A binder for this site faced a mixed chemical problem: it had to cover the exposed hydrophobic side chains of a β-sheet, accommodate the acidic groups around them, and satisfy the hydrogen-bonding groups of a strand edge and a neighboring helix. The target was a Regulator of ribonuclease activity B domain-containing protein from Microbacteriaceae, possibly just one domain of it.

Target sequence: MTDEYTRRLASQFAVDRTQIDNRRILGDDLSRLREVEHFASFPTDDDAQAAVRELERLSFRCSTMSTSSSHVMCAVRLDAVDEESARYFVRAVTAIVDAHAGDYDGWGAPVVTARRPLVVVPDSPDEIRWA

Starting minibinder, 71 residues: NPKERARLILLFMVERVEKKRRNGEPVPEGPLFMSGNIIKEIEEAREEIRKEMGLSEEEFNRRYPVILVSQ

The binder laid its first helix across the sheet and paired its first strand with the target's backbone. All structures and all shifts in binding described here were computed predictions, and none was checked by measurement. Each round applied its changes to the running best, initially the starting design.

## Round 1: positions 4 and 69

The first variant combined p.Glu4Gln and p.Val69Gly. Binder Glu4 had hydrogen-bonded to target Thr67, Ser69 and Ser70, while Val69 rested against Val15, Thr18 and Gln19 of the target helix.

Computed binding went down sharply, and the starting design stayed. Gln4 kept only the bond to target Ser69, and Gly69 made no lasting contact. Either the thinner polar network or the lost packing could have been responsible.

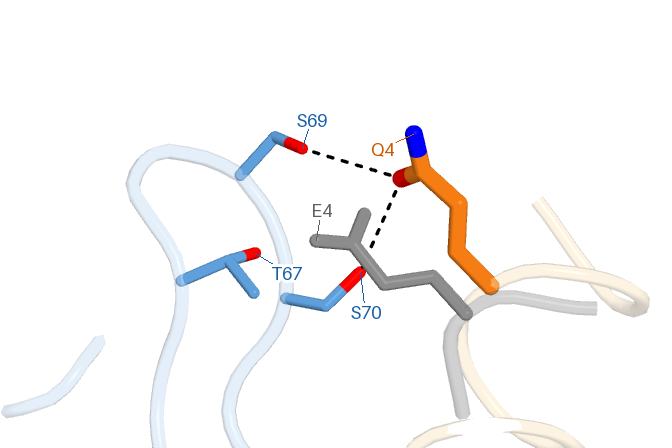
The p.Glu4Gln change, with the old side chain gray, the new one orange, and target Thr67, Ser69 and Ser70 blue. Only one of the repeated predictions is pictured each time, with dashes for its possible hydrogen bonds; the text follows the consensus of the predictions, so the two can differ.

## Round 2: position 32

In the binder's first strand, p.Leu32Phe replaced a leucine that lay against target Gly108 and Ala109.

The predicted effect was positive, and the variant became the running best. Phe32 kept those contacts and also reached target Glu37 and Pro110. Glycine leaves a strand's surface open, and a broad ring probably covered it more fully.

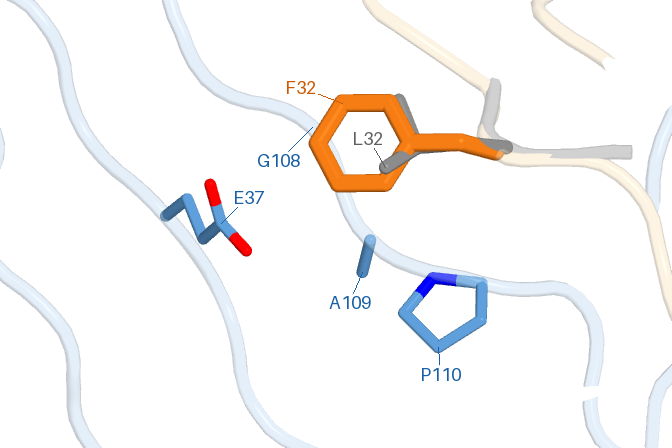
The p.Leu32Phe change beside target Glu37, Gly108, Ala109 and Pro110.

## Round 3: positions 33 and 70

Next came p.Phe33Val with p.Ser70Ala. Phe33 had touched target Gln19, Asn22, Arg23, Leu26 and Val111 and paired with the backbone of Ala109. Binder Ser70 only grazed target Val15.

The pair scored above the running best, and both changes were carried forward. Val33 retained Gln19 and the strand pairing, and its backbone hydrogen-bonded to target Arg23, while Ala70 stayed peripheral. Valine's preference for β-strands may have outweighed the lost packing, although this round did not separate the changes.

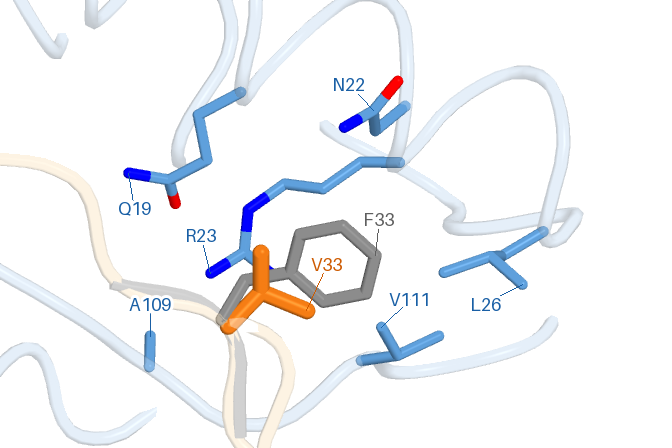
The p.Phe33Val change among target Gln19, Asn22, Arg23, Leu26, Ala109 and Val111.

## Round 4: positions 4, 12 and 36

This round joined p.Glu4His, p.Phe12Tyr and p.Gly36Thr. Glu4 had bonded to the target loop, and Gly36 had hardly met the target. Phe12 sat on the target sheet among Phe39, Ser63, Thr64, Met65, Val72, Met73 and Cys74.

The combination was computed to be strongly unfavorable and was dropped. His4 lost the loop hydrogen bonds, and Tyr12 lost target Thr64, Val72 and Met73. Thr36 bonded to the backbone of target Asp105, but binder Asn37 stopped doing so. The tyrosine hydroxyl may have fitted the largely nonpolar patch poorly, though any of the three could have contributed.

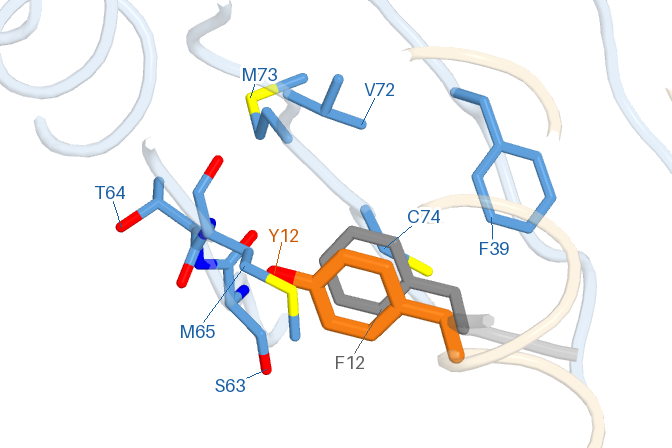
The p.Phe12Tyr change with target residues including Phe39, Met65, Val72 and Cys74.

## Round 5: positions 12 and 16

The binder helix received p.Phe12Asp and p.Arg16Pro. Phe12 had covered the hydrophobic patch, and Arg16 had formed a salt bridge with target Glu37.

This variant scored far below the running best and was discarded. Asp12 touched target Phe39 and Met65 but brought a negative charge near Glu37. Pro16 made no stable contact, and binder Leu11 and Met13 lost their packing. Charge repulsion, lost hydrophobic burial and a helix distorted by proline were all plausible causes.

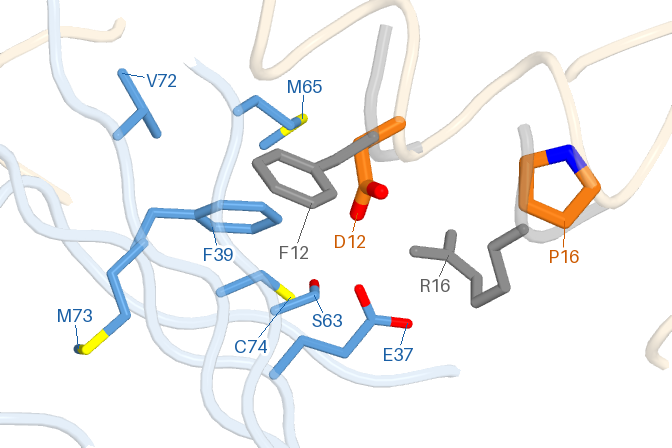
The p.Phe12Asp and p.Arg16Pro changes with target residues including Glu37, Phe39 and Met65.

## Round 6: position 16

On its own, p.Arg16Ala shortened the side chain that had paired with target Glu37.

Computed binding was essentially unchanged, and the running best kept its arginine. Ala16 merely brushed Glu37. The salt bridge apparently added little, as often happens when pairing two charges only just repays the cost of taking water away from them.

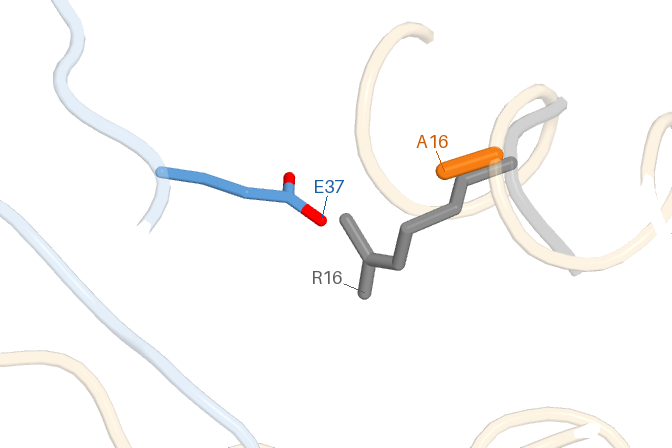
The p.Arg16Ala change beside target Glu37.

## Round 7: positions 9 and 38

Here p.Ile9Leu accompanied p.Ile38Arg. Both isoleucines had leaned on target Asp105, and Ile9 also met Phe39.

The predicted effect was negative, so neither was kept. Leu9 added a contact with target Val72, and Arg38 formed a salt bridge with Asp105. These apparent gains did not explain the result.

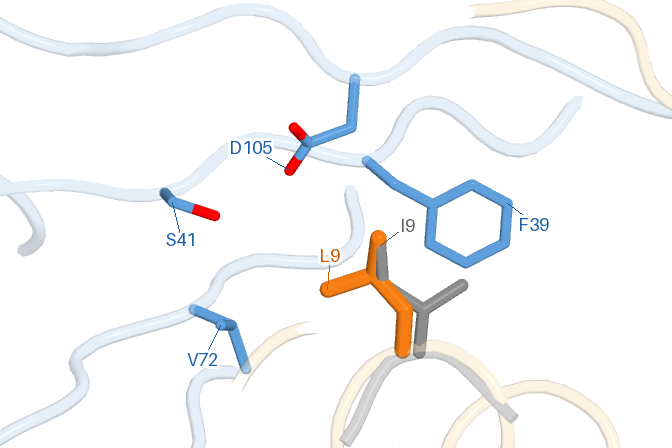
The p.Ile9Leu change near target Phe39, Ser41, Val72 and Asp105.

## Round 8: position 35

The single change p.Ser35Tyr replaced a serine that nestled against target Val15, hydrogen-bonded to Asp16 and Gln19, and paired with the backbone of Trp107.

Computed binding went down steeply, and serine stayed. Tyr35 reached target Thr18 and Asn22 but lost the serine's hydrogen bonds, and binder Asn37 lost its backbone pairing too. The ring was probably too large for the space and pushed the strands apart.

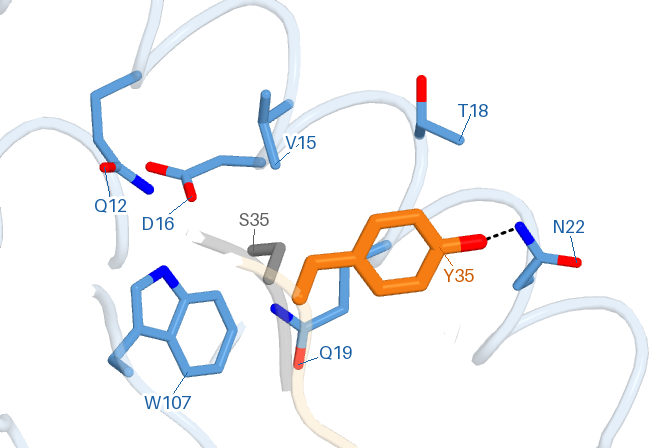
The p.Ser35Tyr change with target residues including Asp16, Gln19, Asn22 and Trp107.

## Round 9: positions 32 and 70

This variant carried p.Phe32Val and p.Ala70Ile. Phe32 had covered target Glu37, Gly108 and Ala109, whereas Ala70 scarcely reached Val15.

It scored below the running best and was set aside. Val32 touched target Gly108, Ala109 and Pro110 but not Glu37. Ile70 found no steady partner, and binder Gln71 lost its bond to target Ser11. Removing the ring was a likely cost, in line with round 2, although Ile70 may have shared the blame.

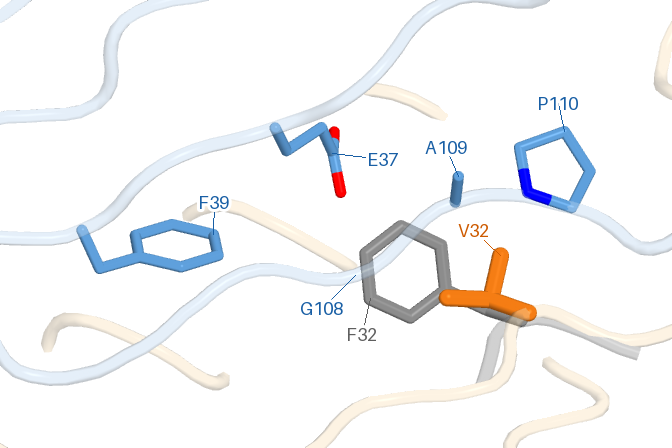
The p.Phe32Val change beside target Glu37, Phe39, Gly108, Ala109 and Pro110.

## Round 10: positions 8, 32 and 68

The changes were p.Leu8Gln, p.Phe32Leu and p.Leu68Arg. Leu8 had rested on target Met65, Thr67 and Val72, and Phe32 on Glu37, Gly108 and Ala109. Leu68 had no regular target contact.

Together they were computed to be highly unfavorable, and none was retained. Gln8 hydrogen-bonded to target Ser70 and the Met65 backbone, while binder Glu4 lost its own bond to that serine. Leu32 fell short of Glu37, and Arg68 stayed off the interface. A polar amide on the hydrophobic patch probably added to the cost of reversing round 2.

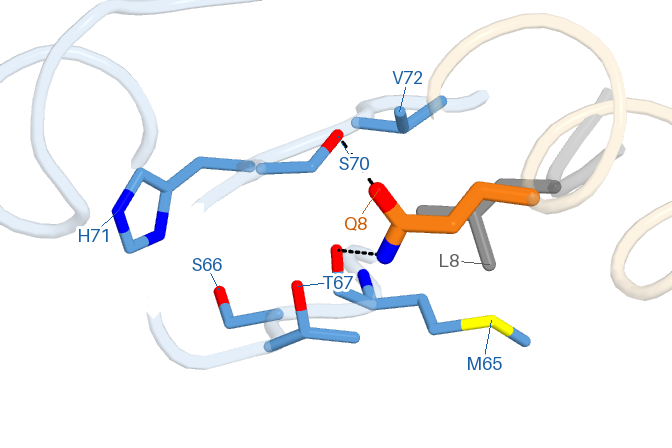
The p.Leu8Gln change with target residues including Met65, Thr67, Ser70 and Val72.

## Round 11: positions 20, 35 and 67

This round combined p.Lys20Asn, p.Ser35Thr and p.Ile67Tyr. Lys20 had formed a salt bridge with target Glu35, binder Ser35 had bonded to target Asp16 and Gln19, and Ile67 had skimmed target Leu26.

Computed binding went down, leaving the running best in place. Asn20 lost the salt bridge, and Thr35 kept the backbone pairing but lost the side-chain hydrogen bonds. Tyr67 bonded to target Asn22 and lay against Leu26, which seemingly did not make up for those losses.

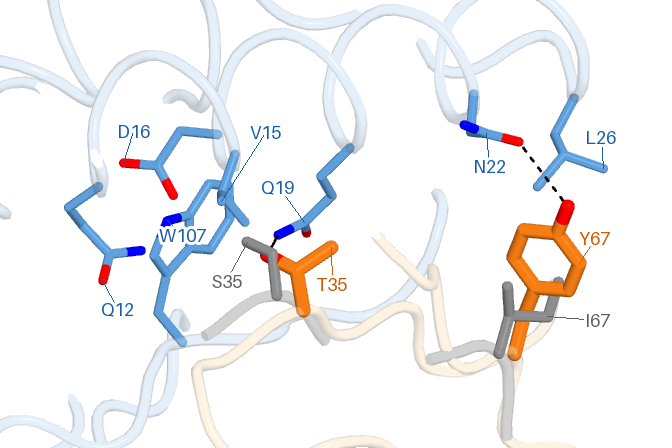
The p.Ser35Thr and p.Ile67Tyr changes with target residues including Asp16, Gln19, Asn22 and Leu26.

## Round 12: positions 8, 33 and 35

Here p.Leu8Gln came with p.Val33Phe and p.Ser35Ala. Leu8 had touched target Met65, Thr67 and Val72, Val33 had met Gln19, Arg23 and Ala109, and Ser35 had bonded to Asp16 and Gln19.

The predicted effect was strongly negative, and all three were dropped. Gln8 again took over from binder Glu4 at target Ser70. Phe33 regained broad contact with the target helix, while Ala35 had no hydroxyl to offer it. Disrupted polar networks were a plausible cause, but the individual costs could not be separated.

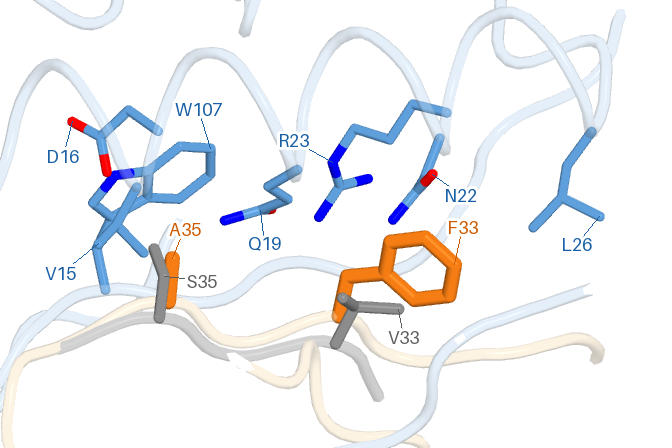
The p.Val33Phe and p.Ser35Ala changes with target residues including Asp16, Gln19, Arg23 and Leu26.

## Round 13: positions 16, 38 and 70

This variant brought together p.Arg16Ala, p.Ile38Leu and p.Ala70Ser. On the target, Arg16 had paired with Glu37, Ile38 had touched Asp105, and Ala70 had grazed Val15.

Computed binding went up, and all three entered the running best. Ala16 gave up the salt bridge, Leu38 and binder Ser70 kept their predecessors' contacts, and binder Lys19 came near the like charge of target Arg61. The contacts did not explain the gain. Since p.Arg16Ala alone had been neutral, the benefit probably involved one or both of its companions.

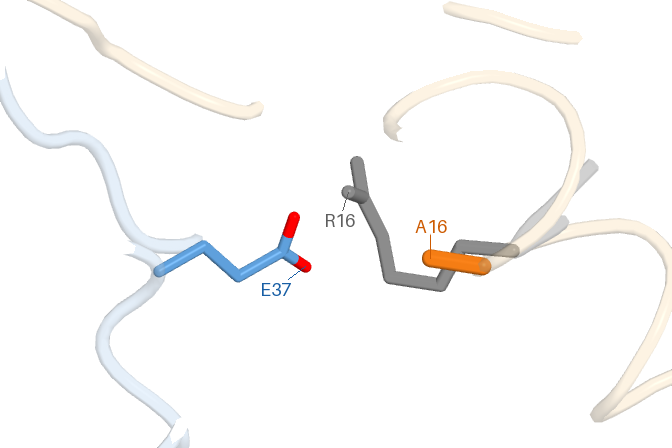
The p.Arg16Ala change next to target Glu37.

## Round 14: position 9

Now p.Ile9Leu was tried alone, replacing the isoleucine that lay against target Phe39 and Asp105.

The change was computed to be unfavorable and was not kept. As in round 7, Leu9 held both contacts and added target Val72. Isoleucine's branching may simply have fitted better, since touching more residues does not guarantee tighter packing.

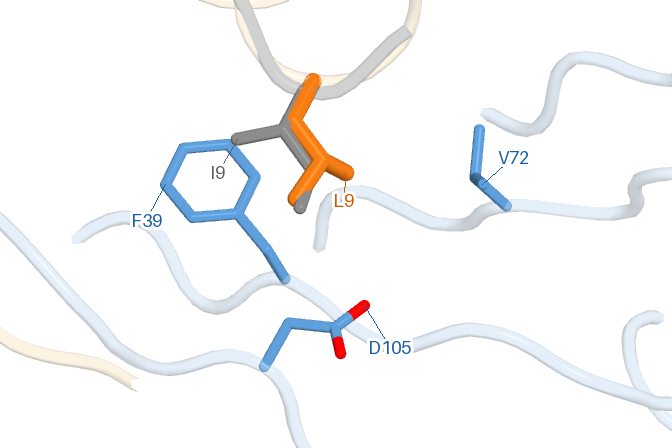
The p.Ile9Leu change beside target Phe39, Val72 and Asp105.

## Round 15: position 32

With p.Phe32Tyr, a hydroxyl was added to the ring covering target Glu37, Gly108 and Ala109.

The variant scored about level with the running best, which kept phenylalanine. Tyr32 preserved the packing and hydrogen-bonded to Glu37 and the Gly108 backbone. Those bonds probably just replaced bonds to water, leaving the ring as the useful feature.

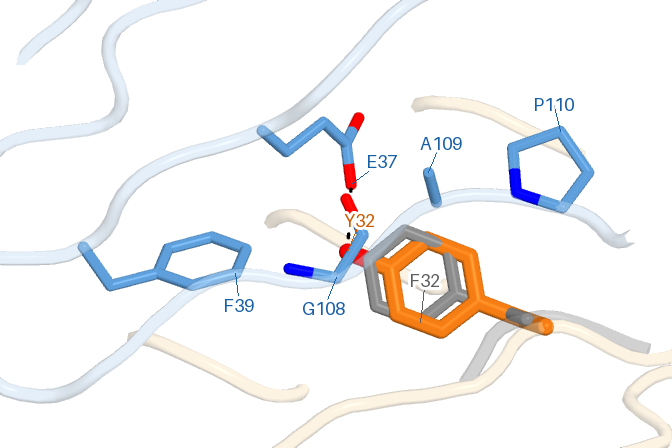
The p.Phe32Tyr change near target Glu37, Phe39, Gly108, Ala109 and Pro110.

## Round 16: position 69

In the binder's second strand, p.Val69Tyr enlarged a residue that rested on target Thr18 and Gln19.

The predicted effect was roughly neutral, and valine stayed. Tyr69 kept both contacts and hydrogen-bonded to target Asn22, while binder Leu38 lost touch with target Asp105. This edge of the site seemed to have room for a larger side chain without rewarding it.

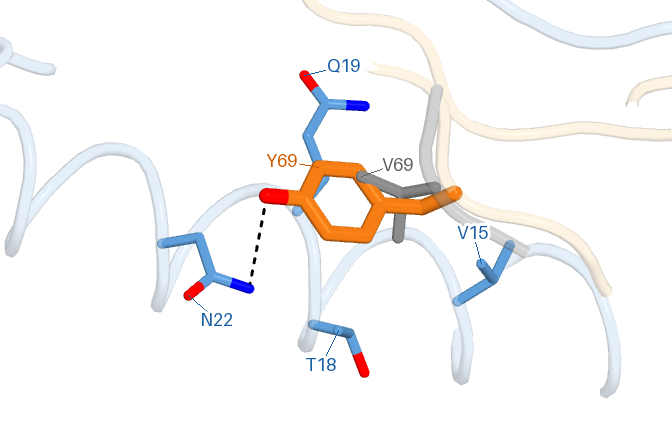
The p.Val69Tyr change beside target Val15, Thr18, Gln19 and Asn22.

## The overall best and its lessons

The best design came from round 13 and scored far above the start in predicted binding. It carried p.Arg16Ala, p.Leu32Phe, p.Phe33Val and p.Ile38Leu, with binder position 70 back at serine.

Final sequence: NPKERARLILLFMVEAVEKKRRNGEPVPEGPFVMSGNLIKEIEEAREEIRKEMGLSEEEFNRRYPVILVSQ

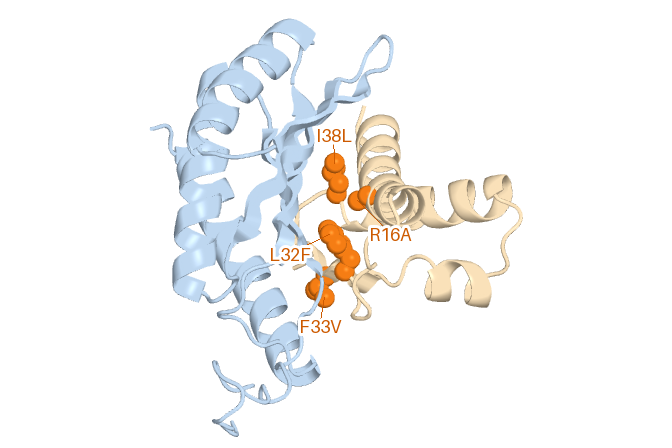
The final complex, with the target pale blue, the binder pale orange, and side chains that differ from the start as orange spheres.

On the binder helix, the predictions favored nonpolar Leu8, Ile9 and Phe12 over the patch formed by target Phe39, Met65 and Val72, with Glu4 bonding to the adjacent target loop. Along the binder's paired strand, they favored an aromatic ring at position 32 and a small serine at 35 that could bond to target Asp16 and Gln19. Binder Val33 and Leu38 belonged to favorable combinations but were never tested alone. Position 16 accepted arginine or alanine, and position 69 valine or tyrosine.

The clearest things to avoid in the binder were leucine at 9 and tyrosine at 35. Combined changes also argued against more polar residues at 8 or 12, proline in the helix, glycine at 69, and other replacements of Glu4 or Ser35. Overall, the predictions favored well-fitted nonpolar packing and intact strand pairing over extra hydrogen bonds or salt bridges.